# Pairing a minibinder with the strand edge of a GYD domain

An exposed β-strand edge offers backbone hydrogen bonds, but water can satisfy those too. On this bacterial GYD domain-containing protein, a binder had to pair with such an edge while also fitting the neighbouring helices, where nonpolar side chains lay among polar and charged ones. The structures and outcomes described here were all computed, and none was measured in an assay.

Target sequence: MIFHITSQHDYESCEGTQEQRGEDVRPRSERQQWVEGNDKVKVIGAYGYQTQHRYYAIVEADDYADVQALFSAAGHIRAGEVEVVPVNDAIAKRKEFGEWGKYPV

Starting 83-residue minibinder: DERARRRRERRRLRALRRLVERVQEKIKENFPGAEIEVDVTPLAPLGDNQARYRVRFRFTDPDDPNGPGARRVQTFIFVIDDD

The binder's third strand paired with target V82 and V84, while its first helix lay against target D63, Y64, A65, Q68 and S72. Each mutant was compared with the baseline, the best design up to that point. Mutations always refer to the binder.

## The pairing strand and its surroundings

The first mutant combined N66→G and V73→I. Loop residue N66 had hydrogen-bonded to target S13 and Q18, while strand residue V73 packed against target E81 and paired with V82. The ranking hardly moved. G66 made no steady contact and the salt bridge from binder D61 to target R78 disappeared, but I73 added a backbone bond to target G80. Gains and losses may have cancelled.

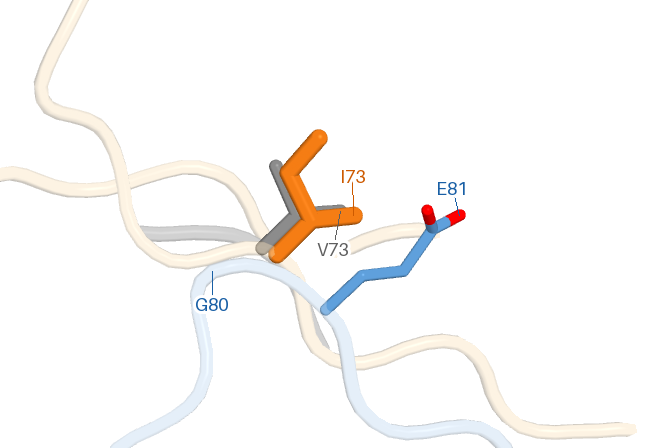
V73→I beside target G80 and E81, with the old side chain gray, the new one orange and target residues blue. Only one of the repeated predictions is pictured each time, with dashes for its possible hydrogen bonds; the text goes by what most predictions agree on, which may be fewer bonds.

G47→E altered a loop position that had no steady contact with the target. Predicted binding was essentially unchanged. The glutamate found no partner either, which probably explained its indifference.

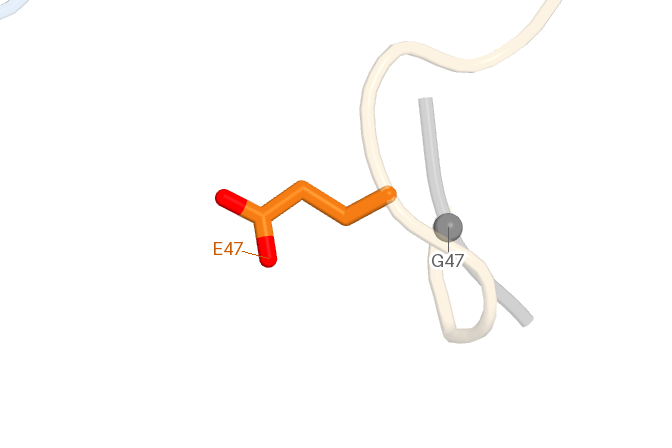
G47→E, with no target residue near enough to be drawn.

R22→Y came with I77→L. In the helix, R22 had formed a salt bridge with target D63; in the strand, I77 had made backbone bonds to target Y64 and V84 and packed against V85 and P86. This mutant ranked far worse, and the model could not place it reliably. Losing the charge pair or the strand-favoring β-branched side chain could have been responsible.

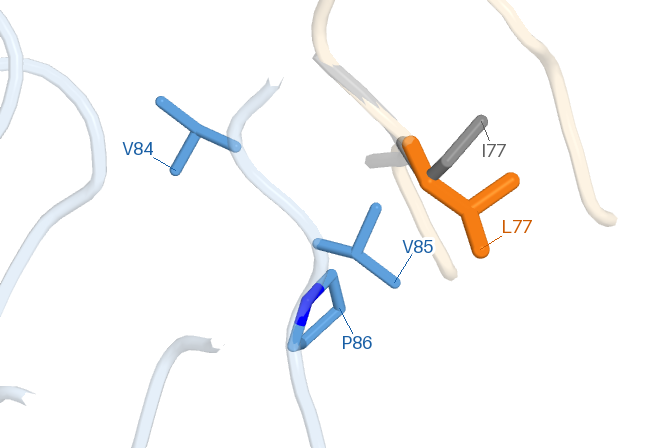
I77→L near target V84, V85 and P86.

V79→A trimmed a strand residue whose backbone hydrogen-bonded to target Y64. The mutant ranked level with the baseline. Alanine kept the bond, suggesting that the main chain mattered more here than the side chain.

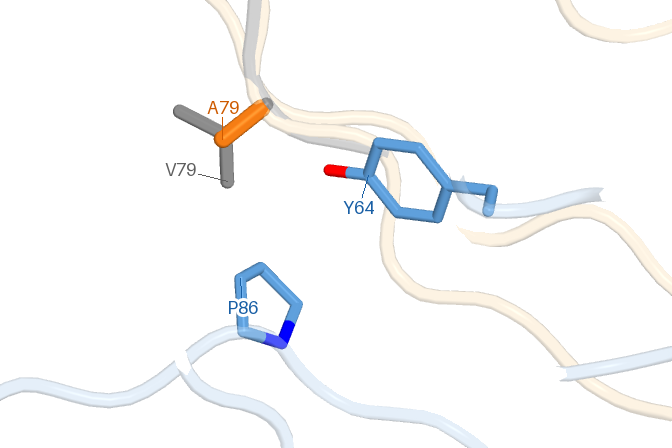
V79→A beside target Y64 and P86.

F31→H, I77→T and F78→Y were tried together. Loop residue F31 had rested on target S72, I77 and R78; in the strand, binder I77 had covered target V85 and P86, and F78 had leaned on target Y64. Predicted binding was much weaker, with no trustworthy pose. Each mutation added polarity, which may have made burial costlier, though none could be blamed individually.

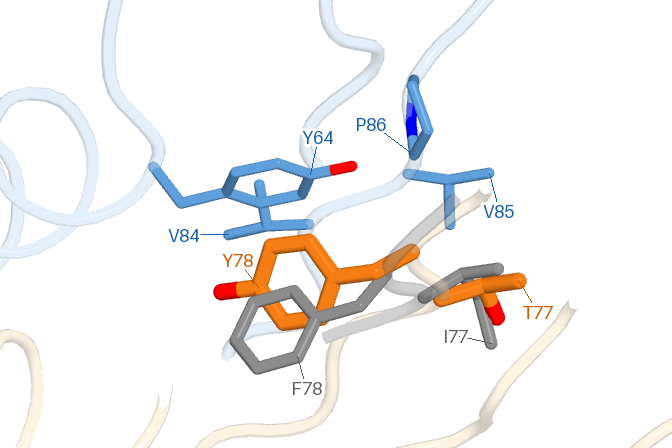
I77→T and F78→Y, superimposed on the baseline's pose, with target Y64, V84, V85 and P86.

F76→N replaced a strand phenylalanine that packed against target Y64, Q68 and V84. The mutant ranked worse. Asparagine only grazed those residues, so a small polar amide apparently could not replace the ring's broad nonpolar surface.

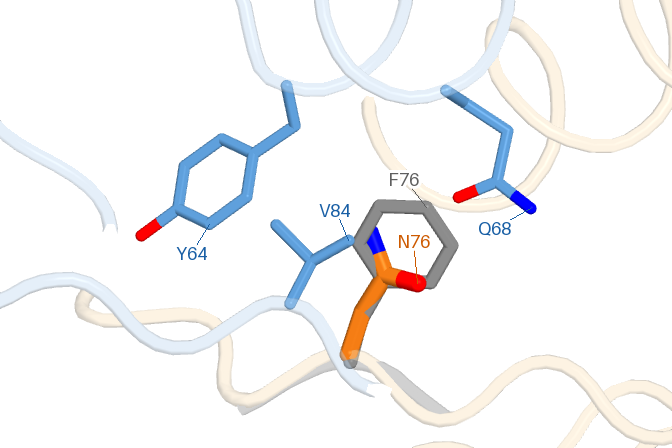
F76→N among target Y64, Q68 and V84.

Another strand mutant joined R72→E to I77→V. R72 had lain against target I77 and R78 and bonded to the backbone of R78, while binder I77 had packed on target V85 and P86. Predicted binding weakened sharply, and the binding geometry became uncertain. Glutamate could not donate arginine's hydrogen bond, and valine offered less packing surface; either might have mattered. The starting design remained the baseline.

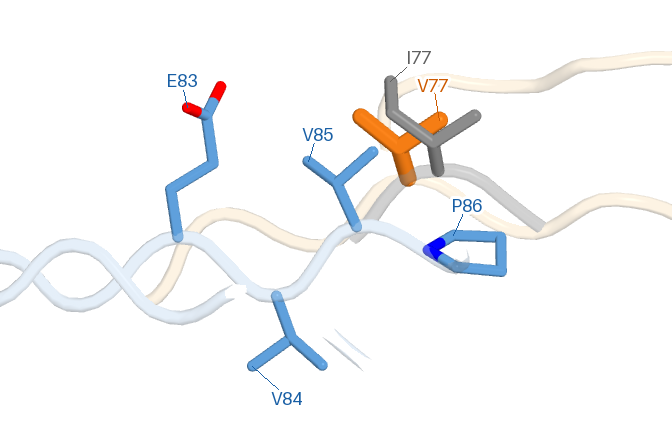
I77→V alongside target E83, V84, V85 and P86.

## The surface around target Y64 and Q68

V23→S was paired with F78→I. Helix residue V23 had touched target Y64 and A65, and F78 had also contacted Y64. The result ranked far worse and gave no dependable pose. A hydroxyl at the helix contact or the loss of the aromatic ring could have disrupted packing around Y64.

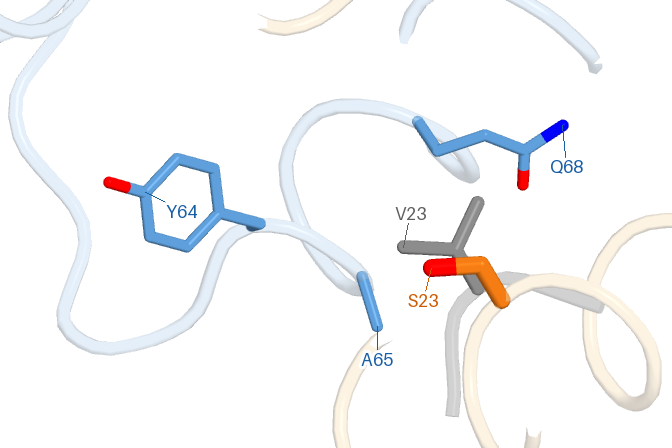
V23→S, overlaid on the baseline's pose, with target Y64, A65 and Q68.

V23→A changed that same contact with target Y64 and A65, this time alongside G47→E in the loop that lacked target contacts. Predicted binding was stronger, and both mutations entered the baseline. The backbone of A23 hydrogen-bonded to target Q68, binder K26 shifted from target A65 to Q68, and binder V73 gained a backbone bond to target G80. Because G47→E alone had been neutral, alanine was the likelier cause. Small and helix-favoring, it perhaps let the helix settle differently, despite binder L19 losing touch with target Y64.

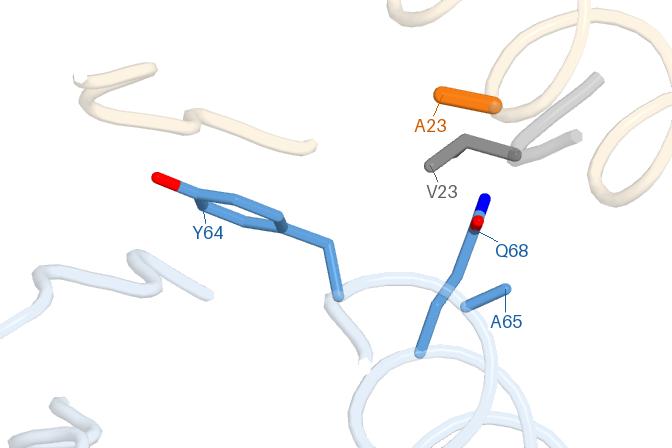
V23→A facing target Y64, A65 and Q68.

Q74→L changed a strand glutamine that hydrogen-bonded to target Q68 and packed against Q68 and I77. This mutant ranked better and became the baseline. Leucine gave up the hydrogen bond but kept the packing and extended it to target V82. Covering that nonpolar patch was apparently worth more than the polar contact.

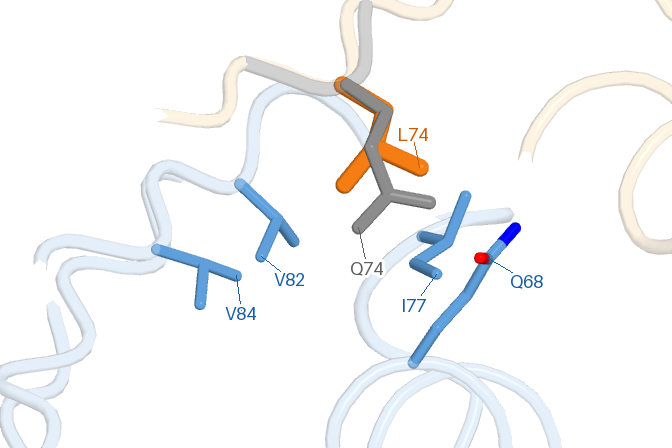
Q74→L among target Q68, I77, V82 and V84.

## The polar rim and the packing beside it

I27→V, N30→E and N66→K arrived together. In the baseline's helix, I27 had skimmed target Q68 and N30 had hydrogen-bonded to target S72; loop residue N66 now only brushed target E12 and Q18. Predicted binding strengthened, and all three were carried forward. V27 remained marginal, E30 kept the S72 bond and added one from its backbone to target R78, and K66 formed a salt bridge with target E23. Better charge matching was a plausible reason, but the contributions were not separated.

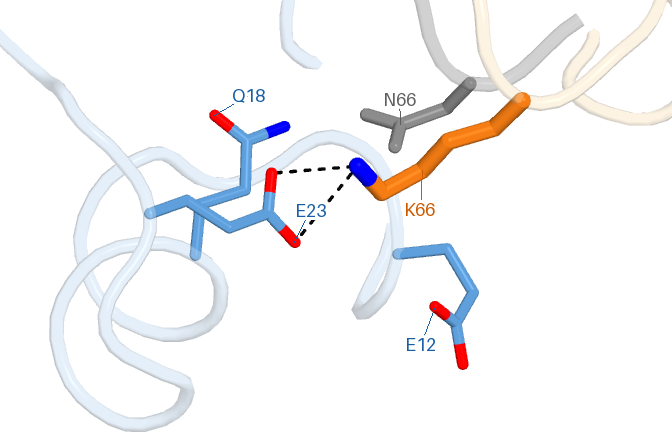
N66→K near target E12, Q18 and E23.

K66→D and L74→Q altered the lysine paired with target E23 and the leucine lying on target Q68, I77 and V82. The mutant ranked far worse. D66 lost the salt bridge and merely grazed target E12 and S13, while Q74 regained its bond to Q68 but lost V82. Glutamine had already proved the poorer choice at 74, and an aspartate near the target's glutamates may have compounded the cost.

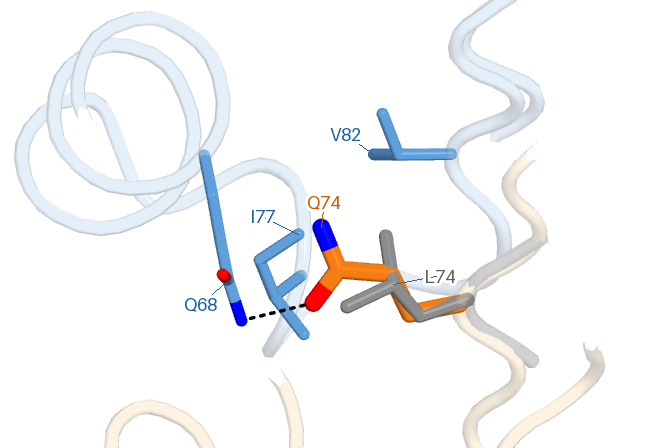
L74→Q beside target Q68, I77 and V82.

F76→Y added a hydroxyl to the ring nestled against target Y64, Q68 and V84. Predicted binding was weaker. Tyrosine still packed on Y64 and V84, but met Q68 through a hydrogen bond instead. That bond may not have repaid the cost of stripping water from the hydroxyl, consistent with the earlier result for polar asparagine.

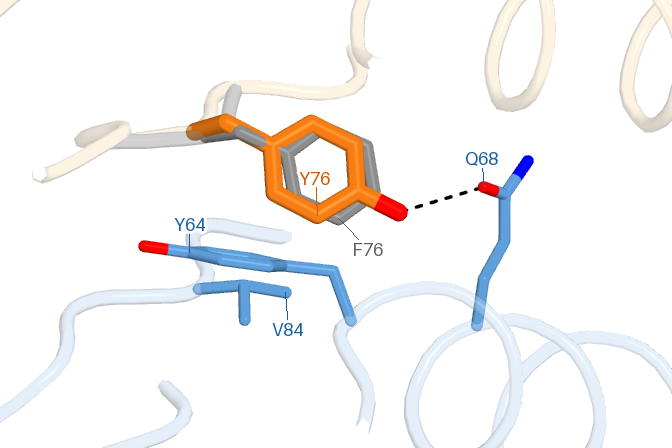
F76→Y with target Y64, Q68 and V84.

In the helix, K26→L and V27→L replaced a lysine packed against target A65 and Q68 and a valine at the fringe of Q68. The ranking stayed about the same, so neither was kept. L26 reproduced the lysine's contacts, and L27 only brushed target Q68 and I77. Position 26 seemed to contribute through its carbon chain rather than its charge.

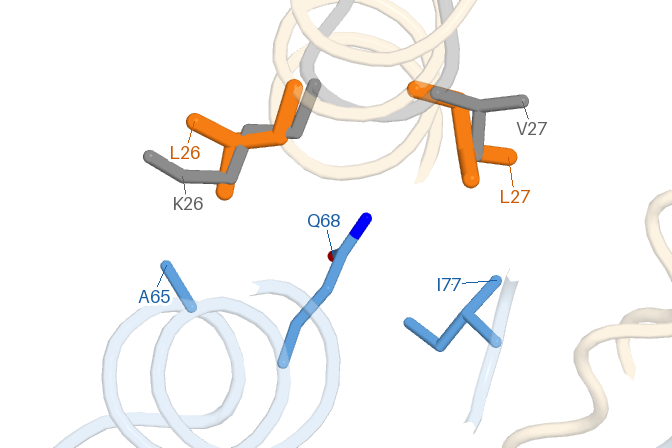
K26→L and V27→L near target A65, Q68 and I77.

## The contacts around target R78

E30→N, K66→F and R72→T changed residues that had bonded, respectively, to target S72 and R78, to target E23, and to the backbone of target R78. This combination ranked worse. N30 preserved the hydrogen bonds of E30, showing that they did not require glutamate. F66, however, made no steady contact, and T72 left R78 to pack on target E81. The salt bridge from binder D61 to target R78 and the strand's bond to target G80 also vanished. The decline probably reflected some mix of these losses.

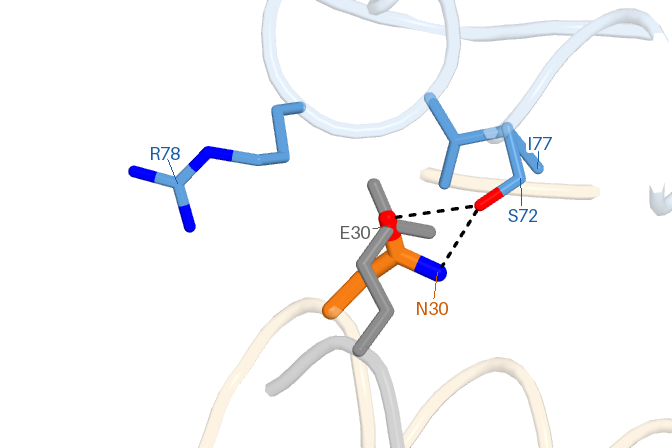
E30→N beside target S72, I77 and R78.

E30→R, D61→A and L74→M were also combined. E30 had bonded to target S72 and R78, loop residue D61 had paired with R78, and L74 had covered target Q68, I77 and V82. Weaker binding was predicted. R30 scarcely reached S72, A61 had no lasting contact, and M74 retained only Q68, although binder D63 took over the salt bridge to target R78. Reduced packing and extra positive charge near that arginine were both possible causes.

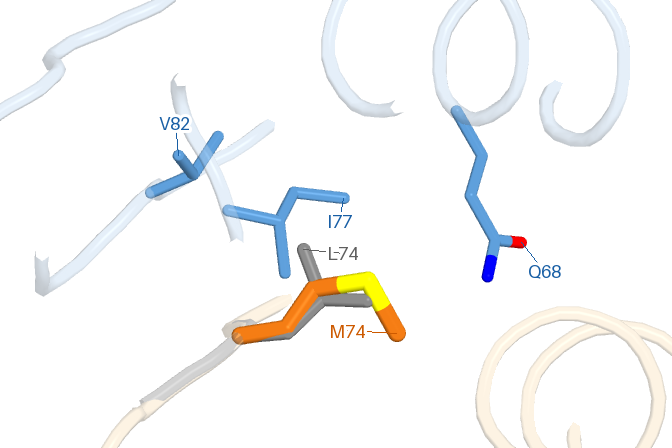
L74→M near target Q68, I77 and V82.

K26→L returned alongside R72→K. K26 had packed against target A65 and Q68, while R72 had lain along target R78 and bonded to its backbone. The mutant ranked on a par with the baseline, which was retained. Both replacements preserved those contacts, and K72 also hydrogen-bonded to target S13. Lysine, like arginine, apparently supplied a long chain ending in a hydrogen-bond donor.

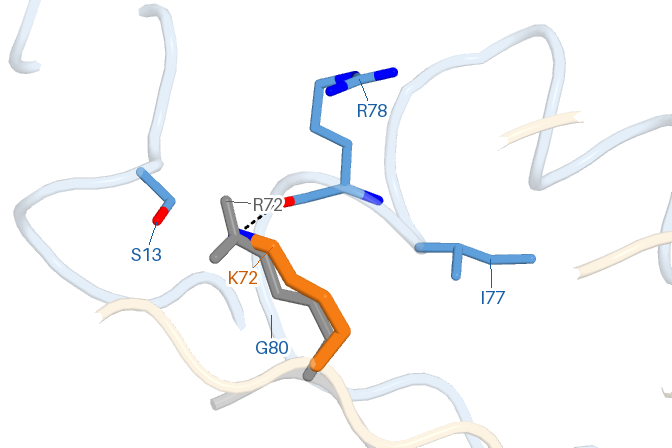
R72→K among target S13, I77, R78 and G80.

## What the target asks of a binder

The best design carried V23→A, I27→V, N30→E, G47→E, N66→K and Q74→L. It ranked far better than the start, and its interface was predicted with confidence.

Final sequence: DERARRRRERRRLRALRRLVERAQEKVKEEFPGAEIEVDVTPLAPLEDNQARYRVRFRFTDPDDPKGPGARRVLTFIFVIDDD

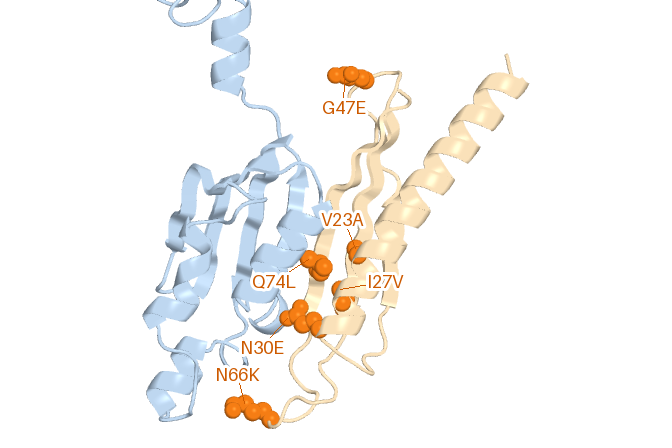
The whole final complex, with the target pale blue, the binder pale orange and side chains that differ from the start as orange spheres.

The predictions favored a binder strand whose backbone at positions 73, 75 and 77 paired with target G80, V82 and V84, backed by nonpolar packing. The clearest preferences were leucine at 74, over target I77 and V82, and phenylalanine at 76, against target Y64, Q68 and V84. Polar replacements at these positions fared worse even when they offered a hydrogen bond. Binder F31, I77 and F78 seemed safest left alone, although they were only changed alongside other residues.

In the helix, the predictions favored a small alanine at 23, with latitude at 26 and 27. Around the rim, less directly tested, they pointed to R22 opposite target D63, K66 opposite target E23, an acidic residue near target R78, a hydrogen-bonding side chain at 30 for target S72, and arginine or lysine at 72. The changes to avoid were added polarity in the packed centre and, more tentatively, charges placed beside like charges at the rim.